Designing a minibinder against a Plesiomonas shigelloides invasion family protein

Target, the invasion family protein (possibly one domain of it): MFDAGYTEQAVPAAEMQYCISMASRLYNVPGILLKAISQVEGGKKGTISKNSNGSYDLGPMQINTIHLPRLEAQFPGLTWKALASNTCLNVAVAGALLREHLTQCQEDVWCAVGNYHSKTPKYHITYRTKVVNAYLSLLIAKQNKNTAKKARPRPDTQS

Starting binder: MSKREIRKIAMLIDLGEILEALLKDLREIIERGDIDSSEDRENIRELVKGIFKTFELMYNELSS

Structure prediction before any mutation:
């Protein structure tokens, strides 16, 4: 049903960062959290992944088709094809869903991340552990980048 | 206090909260008594990885 013949295409890092920044501002969610989720989901433009329950996960953030009736009602003109292939739309929907869970979890980030995937305790804990690890890896990479800059013997560029 | 120091303190607080959450999840899996299942062993390994990363971040922040 959702095999539309779309060619999967990797999302350029700059495009992904732009779309994450927009969703973060629009829904007041941490951008680094959306980036960690995107790394765990591993989706591309046009990715359509079938789940064992017959639903599909669409696009870069792997948005589940169980949300489609509600999303189509909330956003006139939204289609599953656009959701699968439009990076900023896909990331914005992920941001909206994450914001709903943040509100329901009273801003407890890891409650929200687990519930973003599943409220079933086993799947909830497994998923949020993966996202925590991706988040911590992003912070470590940032630390290493800063240490490497301080170790360079050449004059710094102010920017 | 500088803005850099404020960010460091906020980061250390956030890392402390992550550490507490990871340890709680680890305890809950162990208390279930299913430690020998391949799925629970995988979850424990990932939690331990997160704990190591959290300590690495804290140590580096305190050493800088």
């Amino acid at each position: 049903m959702f095999d539309a013949g779309y060619t999967e295409q990797a999302v350029p890092a700059a495009e992904m960062q732009y779309c994450i920044s927009m969703a973060s501002r629009l829904y007041n969610v941490p951008g680094i959290l959306l980036k960690a989720i995107s790394q765990v989901e591993g989706g591309k433009k046009g990715t359509i992944s079938k789940n064992s329950n017959g639903s599909y996960d669409l696009g870069p953030m792997q948005i589940n088709t169980i949300h489609l009736p509600r999303l189509e009602a909330q956003f006139p003109g939204l289609t599953w094809k656009a959701l699968a292939s439009n990076t900023c739309l896909n990331v914005a929907v992920a941001g909206a869903l994450l914001r709903e869970h943040l509100t329901q979890c009273q801003e407890d980030v890891w409650c929200a991340v687990g519930n973003y995937h599943s409220k079933t305790p086993k799947y909830h804990i497994t998923y949020r552990t993966k996202v925590v690890n991706a988040y911590l890896s992003l912070l470590i990479a940032k630390q290493n980048k800063n240490t490497a800059k301080k170790a360079r013997p050449r004059p710094d560029t102010q920017s | 206090m500088s803005k850099r120091e404020i960010r460091k303190i906020a980061m250390l607080i956030d890392l402390g909260e992550i550490l507490e959450a990871l340890l709680k999840d680890l305890r809950e899996i162990i208390e279930r008594g299913d430690i020998d299942s391949s799925e629970d062993r995988e979850n424990i390994r990932e939690l331990v990885k997160g704990i190591f990363k959290t300590f690495e971040l804290m140590y580096n922040e305190l050493s800088s």

All structures and binding effects described here come from computation, not from measurement.

1. What does the binder change D25→N/G50→A do to affinity for the target? Prediction: It lowers it sharply. Binder D25 packs against target I125 and forms a salt bridge with target R128, whereas neutral asparagine manages only a hydrogen bond to R128. Binder position 50 keeps its backbone hydrogen bond to target N133. The lost charge pairing is a plausible cause, though alanine's added methyl may also matter.

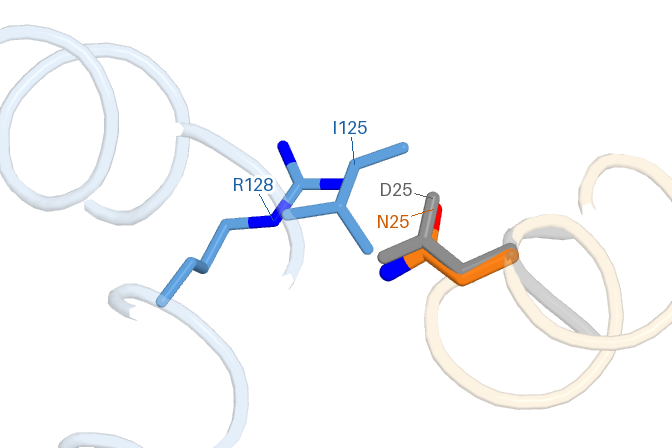
D25→N beside target I125 and R128, with the old side chain in gray, the new one in orange and target residues in blue. Each close-up shows one of several predicted models, with close polar atoms joined by dashes; the text counts only contacts that most of the models share.

2. What is the net effect on binding of M11→I/D25→I/G50→W/K53→V? Prediction: A large loss, with no reliable placement of the binder. The original M11 touches target L139, while K53 hydrogen-bonds to target N133 and S137 and lies against L136 and I140. Hydrophobic replacements cannot supply the charges of D25 and K53, and tryptophan needs far more room than glycine. Any of these could contribute.

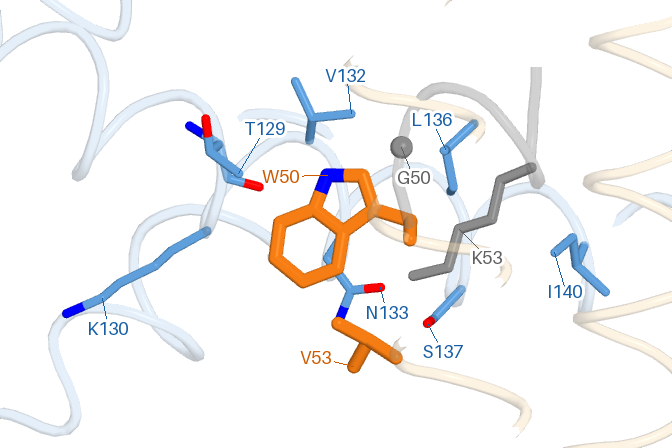
G50→W and K53→V with target T129, V132, N133, L136, S137 and I140.

3. Does E46→D/E56→Y compromise binding relative to the running best? Prediction: No, it improves it, and both substitutions carry forward. Position 46 keeps its backbone hydrogen bond to target N133, and position 56 still rests on target I140. An aromatic ring may suit that hydrophobic neighbor better than a carboxylate does, but the contacts cannot apportion the credit.

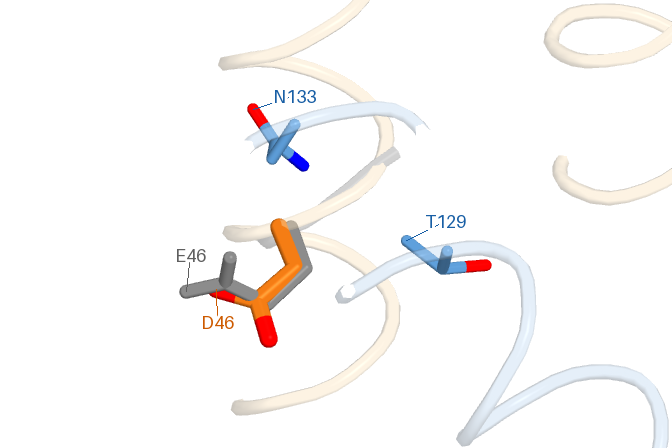
E46→D near target T129 and N133.

4. Is binding better after D46→Q/L47→F, or not? Prediction: It is worse. The backbone bond from position 46 to target N133 survives, and phenylalanine reaches target I125 as well as T129, which leucine already touches. These contacts do not explain the decline.

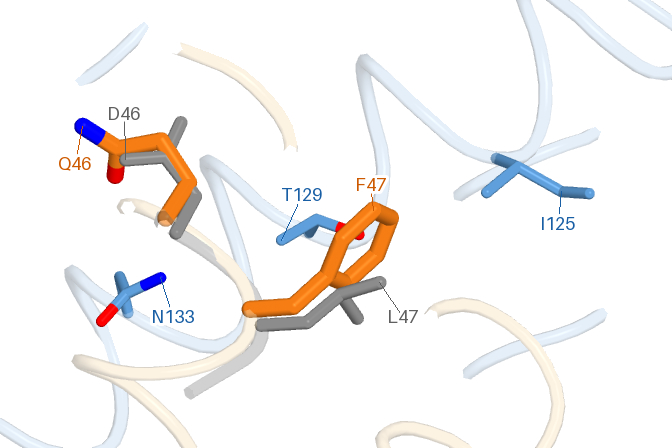
D46→Q and L47→F with target I125, T129 and N133.

5. What does I18→F/E28→Y/K53→F/L57→V do to affinity? Prediction: It drops steeply. F18 adds target V132 to its neighbors W110, Y135 and L136, and Y28 settles against target P121 and I125. However, F53 loses lysine's hydrogen bonds to target N133 and S137, and V57 retains only I140 from leucine's packing partners. The losses on the binder's second helix may outweigh the gains on its first.

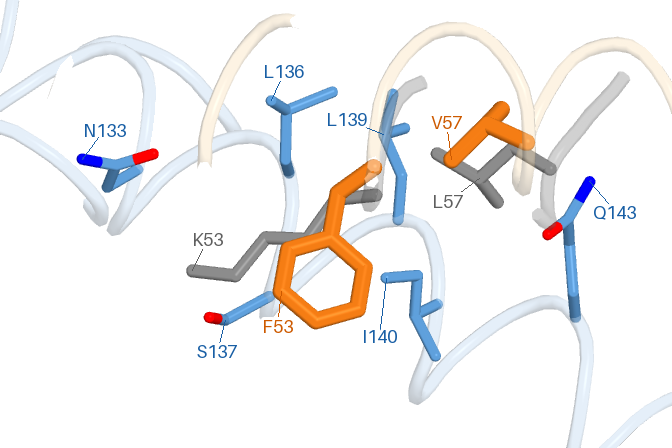
L57→V and K53→F with target N133, L136, S137, L139, I140 and Q143.

6. What is the net effect on binding of E39→M? Prediction: Essentially none, so E39 stays. Methionine trades a salt bridge with target K122 for packing against K122 and Y123, while binder M11 and N60 lose packing elsewhere. The exchange appears to be roughly even.

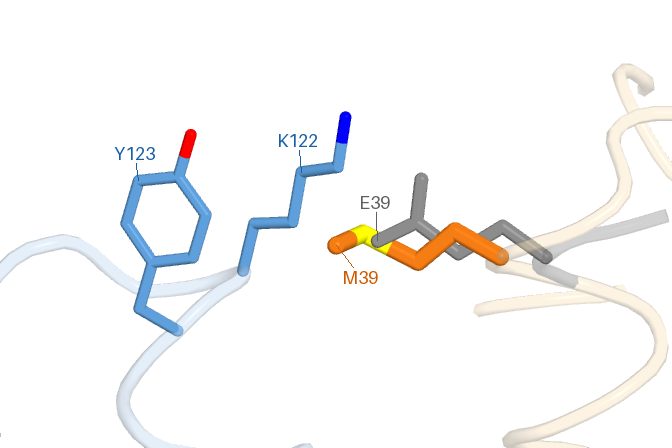
E39→M beside target K122 and Y123.

7. Does E28→Y compromise binding? Prediction: No, it improves it, giving a new running best. Glutamate only grazes target I125, whereas tyrosine covers both P121 and I125, nonpolar surfaces well suited to a ring. Binder I29 also gains contact with I125, and binder D40 pairs with target K122. The setback in step 5 therefore probably comes from the other substitutions.

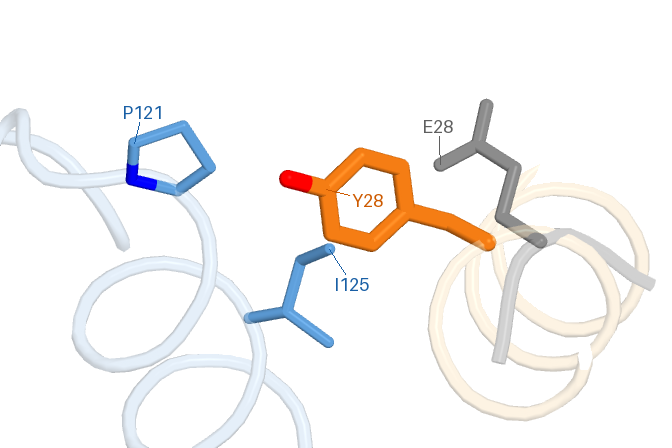
E28→Y beside target P121 and I125.

8. Is binding better after D46→N, or not? Prediction: It is about the same, and D46 remains. Binder M11 slips off target L139, but the bond to target N133 persists. That bond uses the binder's backbone, which may explain why this position can do without its charge.

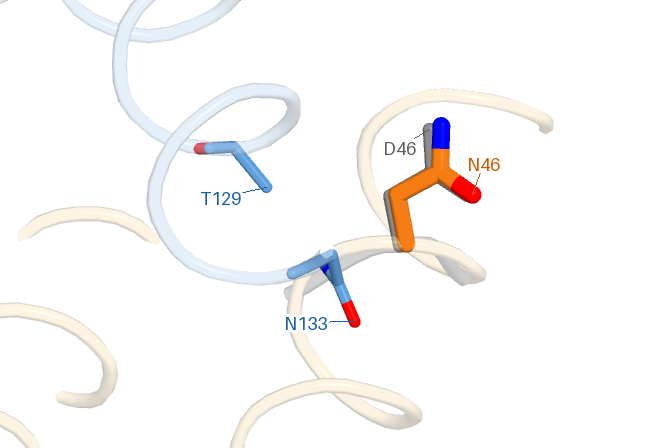
D46→N near target T129 and N133.

9. What does R27→K do to affinity? Prediction: It leaves it about unchanged. Neither side chain makes lasting contact with the target, and both are positive, so the running best keeps R27.

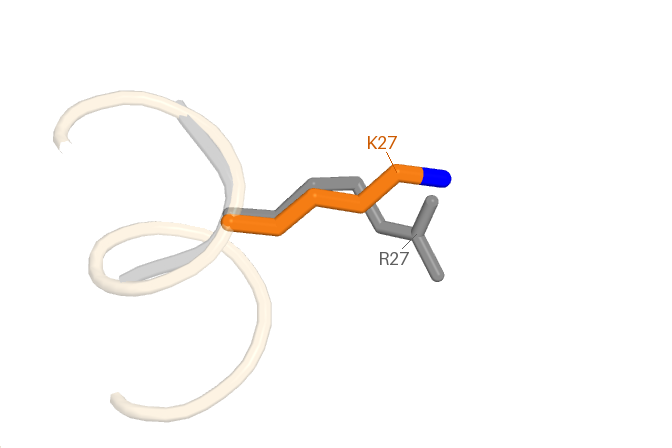
R27→K, with no target residue near enough to draw.

10. What is the net effect on binding of E17→Y/K24→R? Prediction: No appreciable change, and neither is kept here. Unlike glutamate, Y17 hydrogen-bonds to target D108 and packs against target W110. Binder E61 also gains a hydrogen bond to target Q143, while position 24 stays out of contact. New contacts evidently do not guarantee a predicted gain.

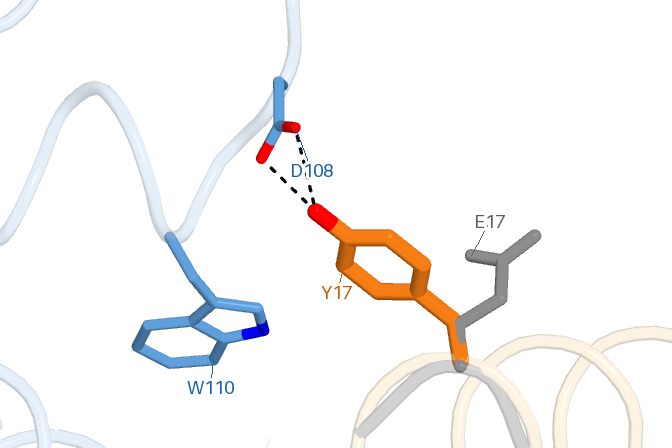
E17→Y beside target D108 and W110.

11. Does L57→V compromise binding? Prediction: No, it roughly matches the running best, which keeps leucine. Valine gives up target L136 but still packs against L139, I140 and Q143; binder I18 also loses L136. This tolerance shifts suspicion for step 5 toward I18→F and K53→F.

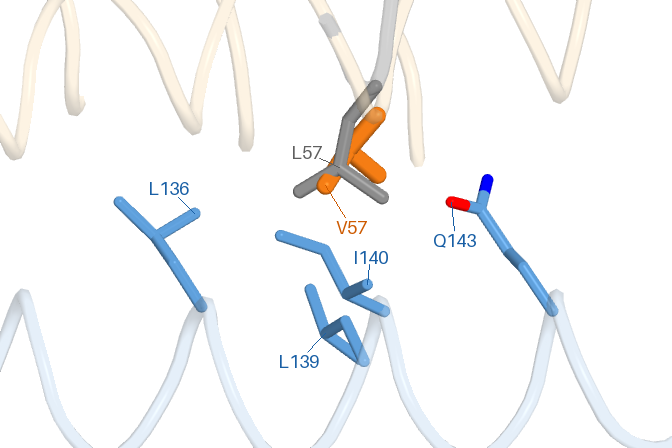
L57→V with target L136, L139, I140 and Q143.

12. Is binding better after R4→K/Y56→T/L57→A/N60→D, or not? Prediction: It is much worse. T56 loses target I140, A57 only brushes target I140 and Q143, and D60 loses asparagine's hydrogen bond to Q143. Binder K53 also releases target N133, while position 4 remains positive near target K150. Shrinking two neighboring side chains probably leaves this hydrophobic patch poorly covered, despite some new packing by the first helix.

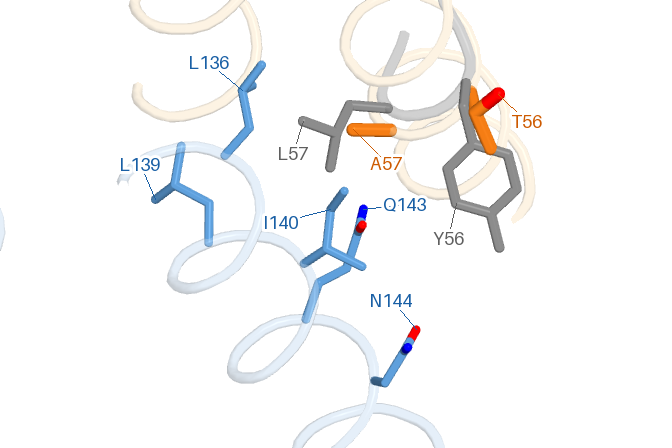
L57→A and Y56→T with target L136, L139, I140, Q143 and N144.

13. What does E17→Y/A21→V/D36→G/N43→L do to affinity? Prediction: It raises it, and all four enter the running best. Y17 again engages target D108 and W110, and V21 reaches target W110 and R128, which alanine does not. L43 exchanges a hydrogen bond to target T126 for broader packing across I125, T126 and T129. G36 sits in a binder loop without steady target contact. Fuller nonpolar coverage is a plausible explanation, though no single substitution can claim the gain.

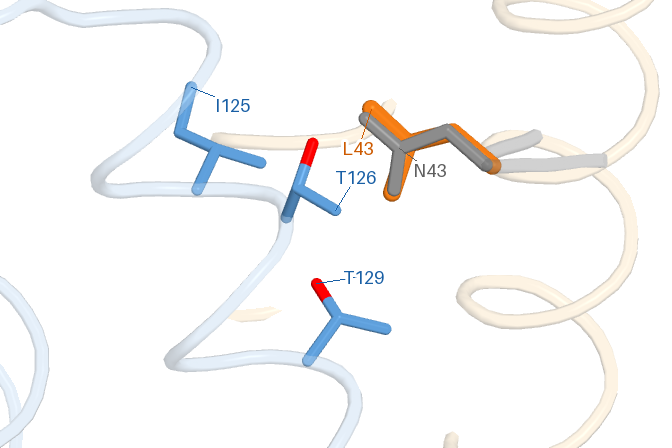
N43→L with target I125, T126 and T129.

14. What is the net effect on binding of R4→K/I29→V/I30→L/K49→E? Prediction: Little or none, so the running best stands. K4 remains near the like-charged target K150, L30 stays off the interface, and position 49 skims target N133 with either charge. V29 largely withdraws from target I125, and binder E39 loses its salt bridge to target K122, suggesting that these contacts are dispensable.

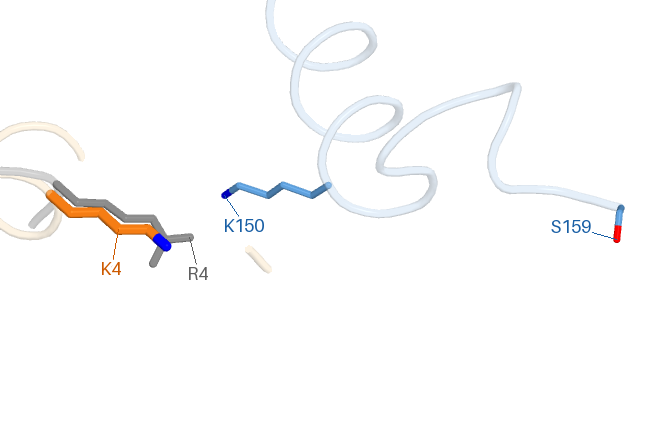
R4→K with target K150 and S159.

15. Does R4→F/L15→F/L43→Q/L57→D compromise binding? Prediction: Yes, severely. F4 removes a positive charge near target K150, and F15 packs more fully on target L136 and L139. But Q43 replaces leucine's packing with hydrogen bonds to target K122 and T126, and D57 keeps only target I140. Binder D46, G50 and K53 each lose a hydrogen bond to target N133. Placing a carboxylate against a hydrophobic patch is a likely contributor.

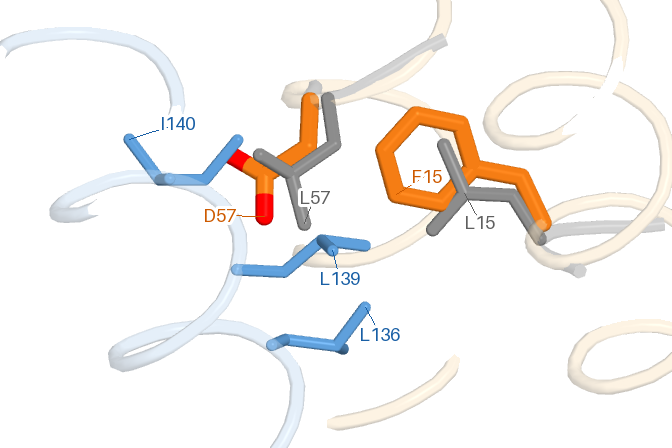
L57→D and L15→F with target L136, L139 and I140, the old binder overlaid on the new pose.

16. Is binding better after D14→L/D25→E, or not? Prediction: No, it is worse. L14 packs more closely on target Y135, while E25 keeps its contacts with target I125 and R128 and adds a hydrogen bond to T129. Nearby, however, binder V21, Y28 and I29 lose packing on target R128, P121 and I125, respectively. The longer glutamate may nudge the helix away, although L14 could share responsibility.

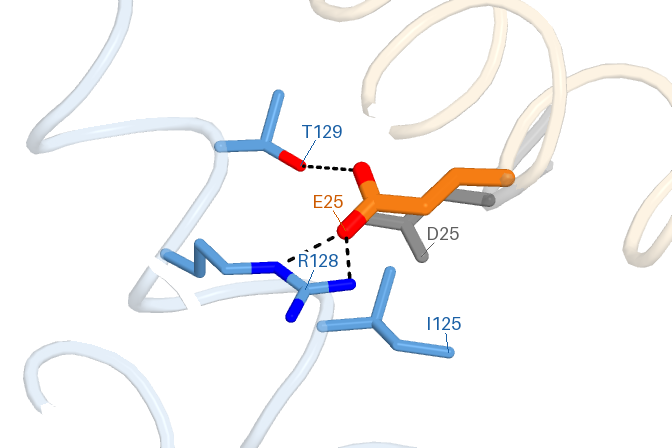
D25→E with target I125, R128 and T129.

17. What does V21→Y do to affinity? Prediction: It stays about level, and valine is retained. Tyrosine keeps target W110 and R128, packs on D108, and hydrogen-bonds to D108 and the backbone of target C111. There is room for a ring here, but the extra contacts bring no clear benefit.

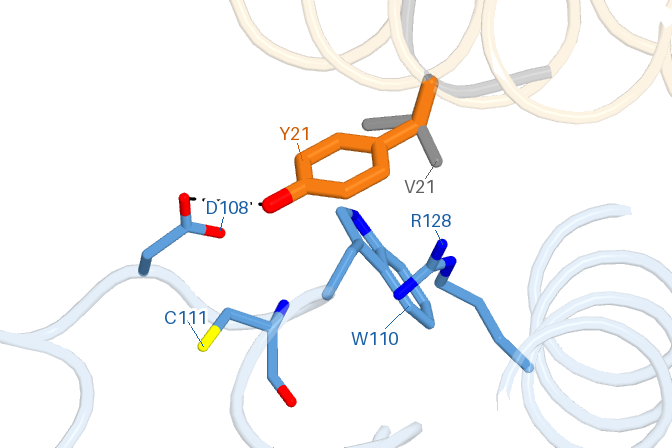
V21→Y with target D108, W110, C111 and R128.

The best design overall comes from step 13 and carries E17→Y/A21→V/E28→Y/D36→G/N43→L/E46→D/E56→Y. Its interface is modelled with confidence, and it is predicted to bind far better than the starting design.

Final binder: MSKREIRKIAMLIDLGYILEVLLKDLRYIIERGDIGSSEDRELIRDLVKGIFKTFYLMYNELSS

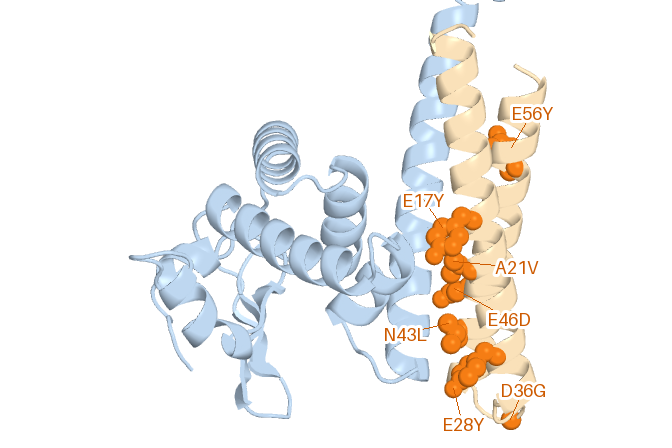
The final complex, with the target in pale blue, the binder in pale orange and side chains that differ from the start as orange spheres.

The predictions favor two helices that cover the target's nonpolar surfaces while preserving a few polar anchors. On the binder's first helix, tyrosine at 28 against target P121 and I125 is the one gain traced to a single substitution. Binder Y17, I18 and V21 cover target W110, with either valine or tyrosine acceptable at 21, and binder L22 meets target V132. Aspartate is favored at binder position 25, opposite target R128: every variant replacing it fares worse, though always alongside other changes.

On the second helix, the predictions favor leucines at 43 and 47 around target T129, tyrosine at 56 against target I140, and leucine or valine at 57 against target L139 and I140. Binder G50, K53 and N60 are worth keeping for their hydrogen bonds to target N133, S137 and Q143, while position 46 accepts aspartate or asparagine.

The combinations to avoid are those that strip the charge from binder 25 or 53, enlarge G50, or put alanine or aspartate at 57. All accompany large predicted losses, which extra contacts elsewhere do not make up for.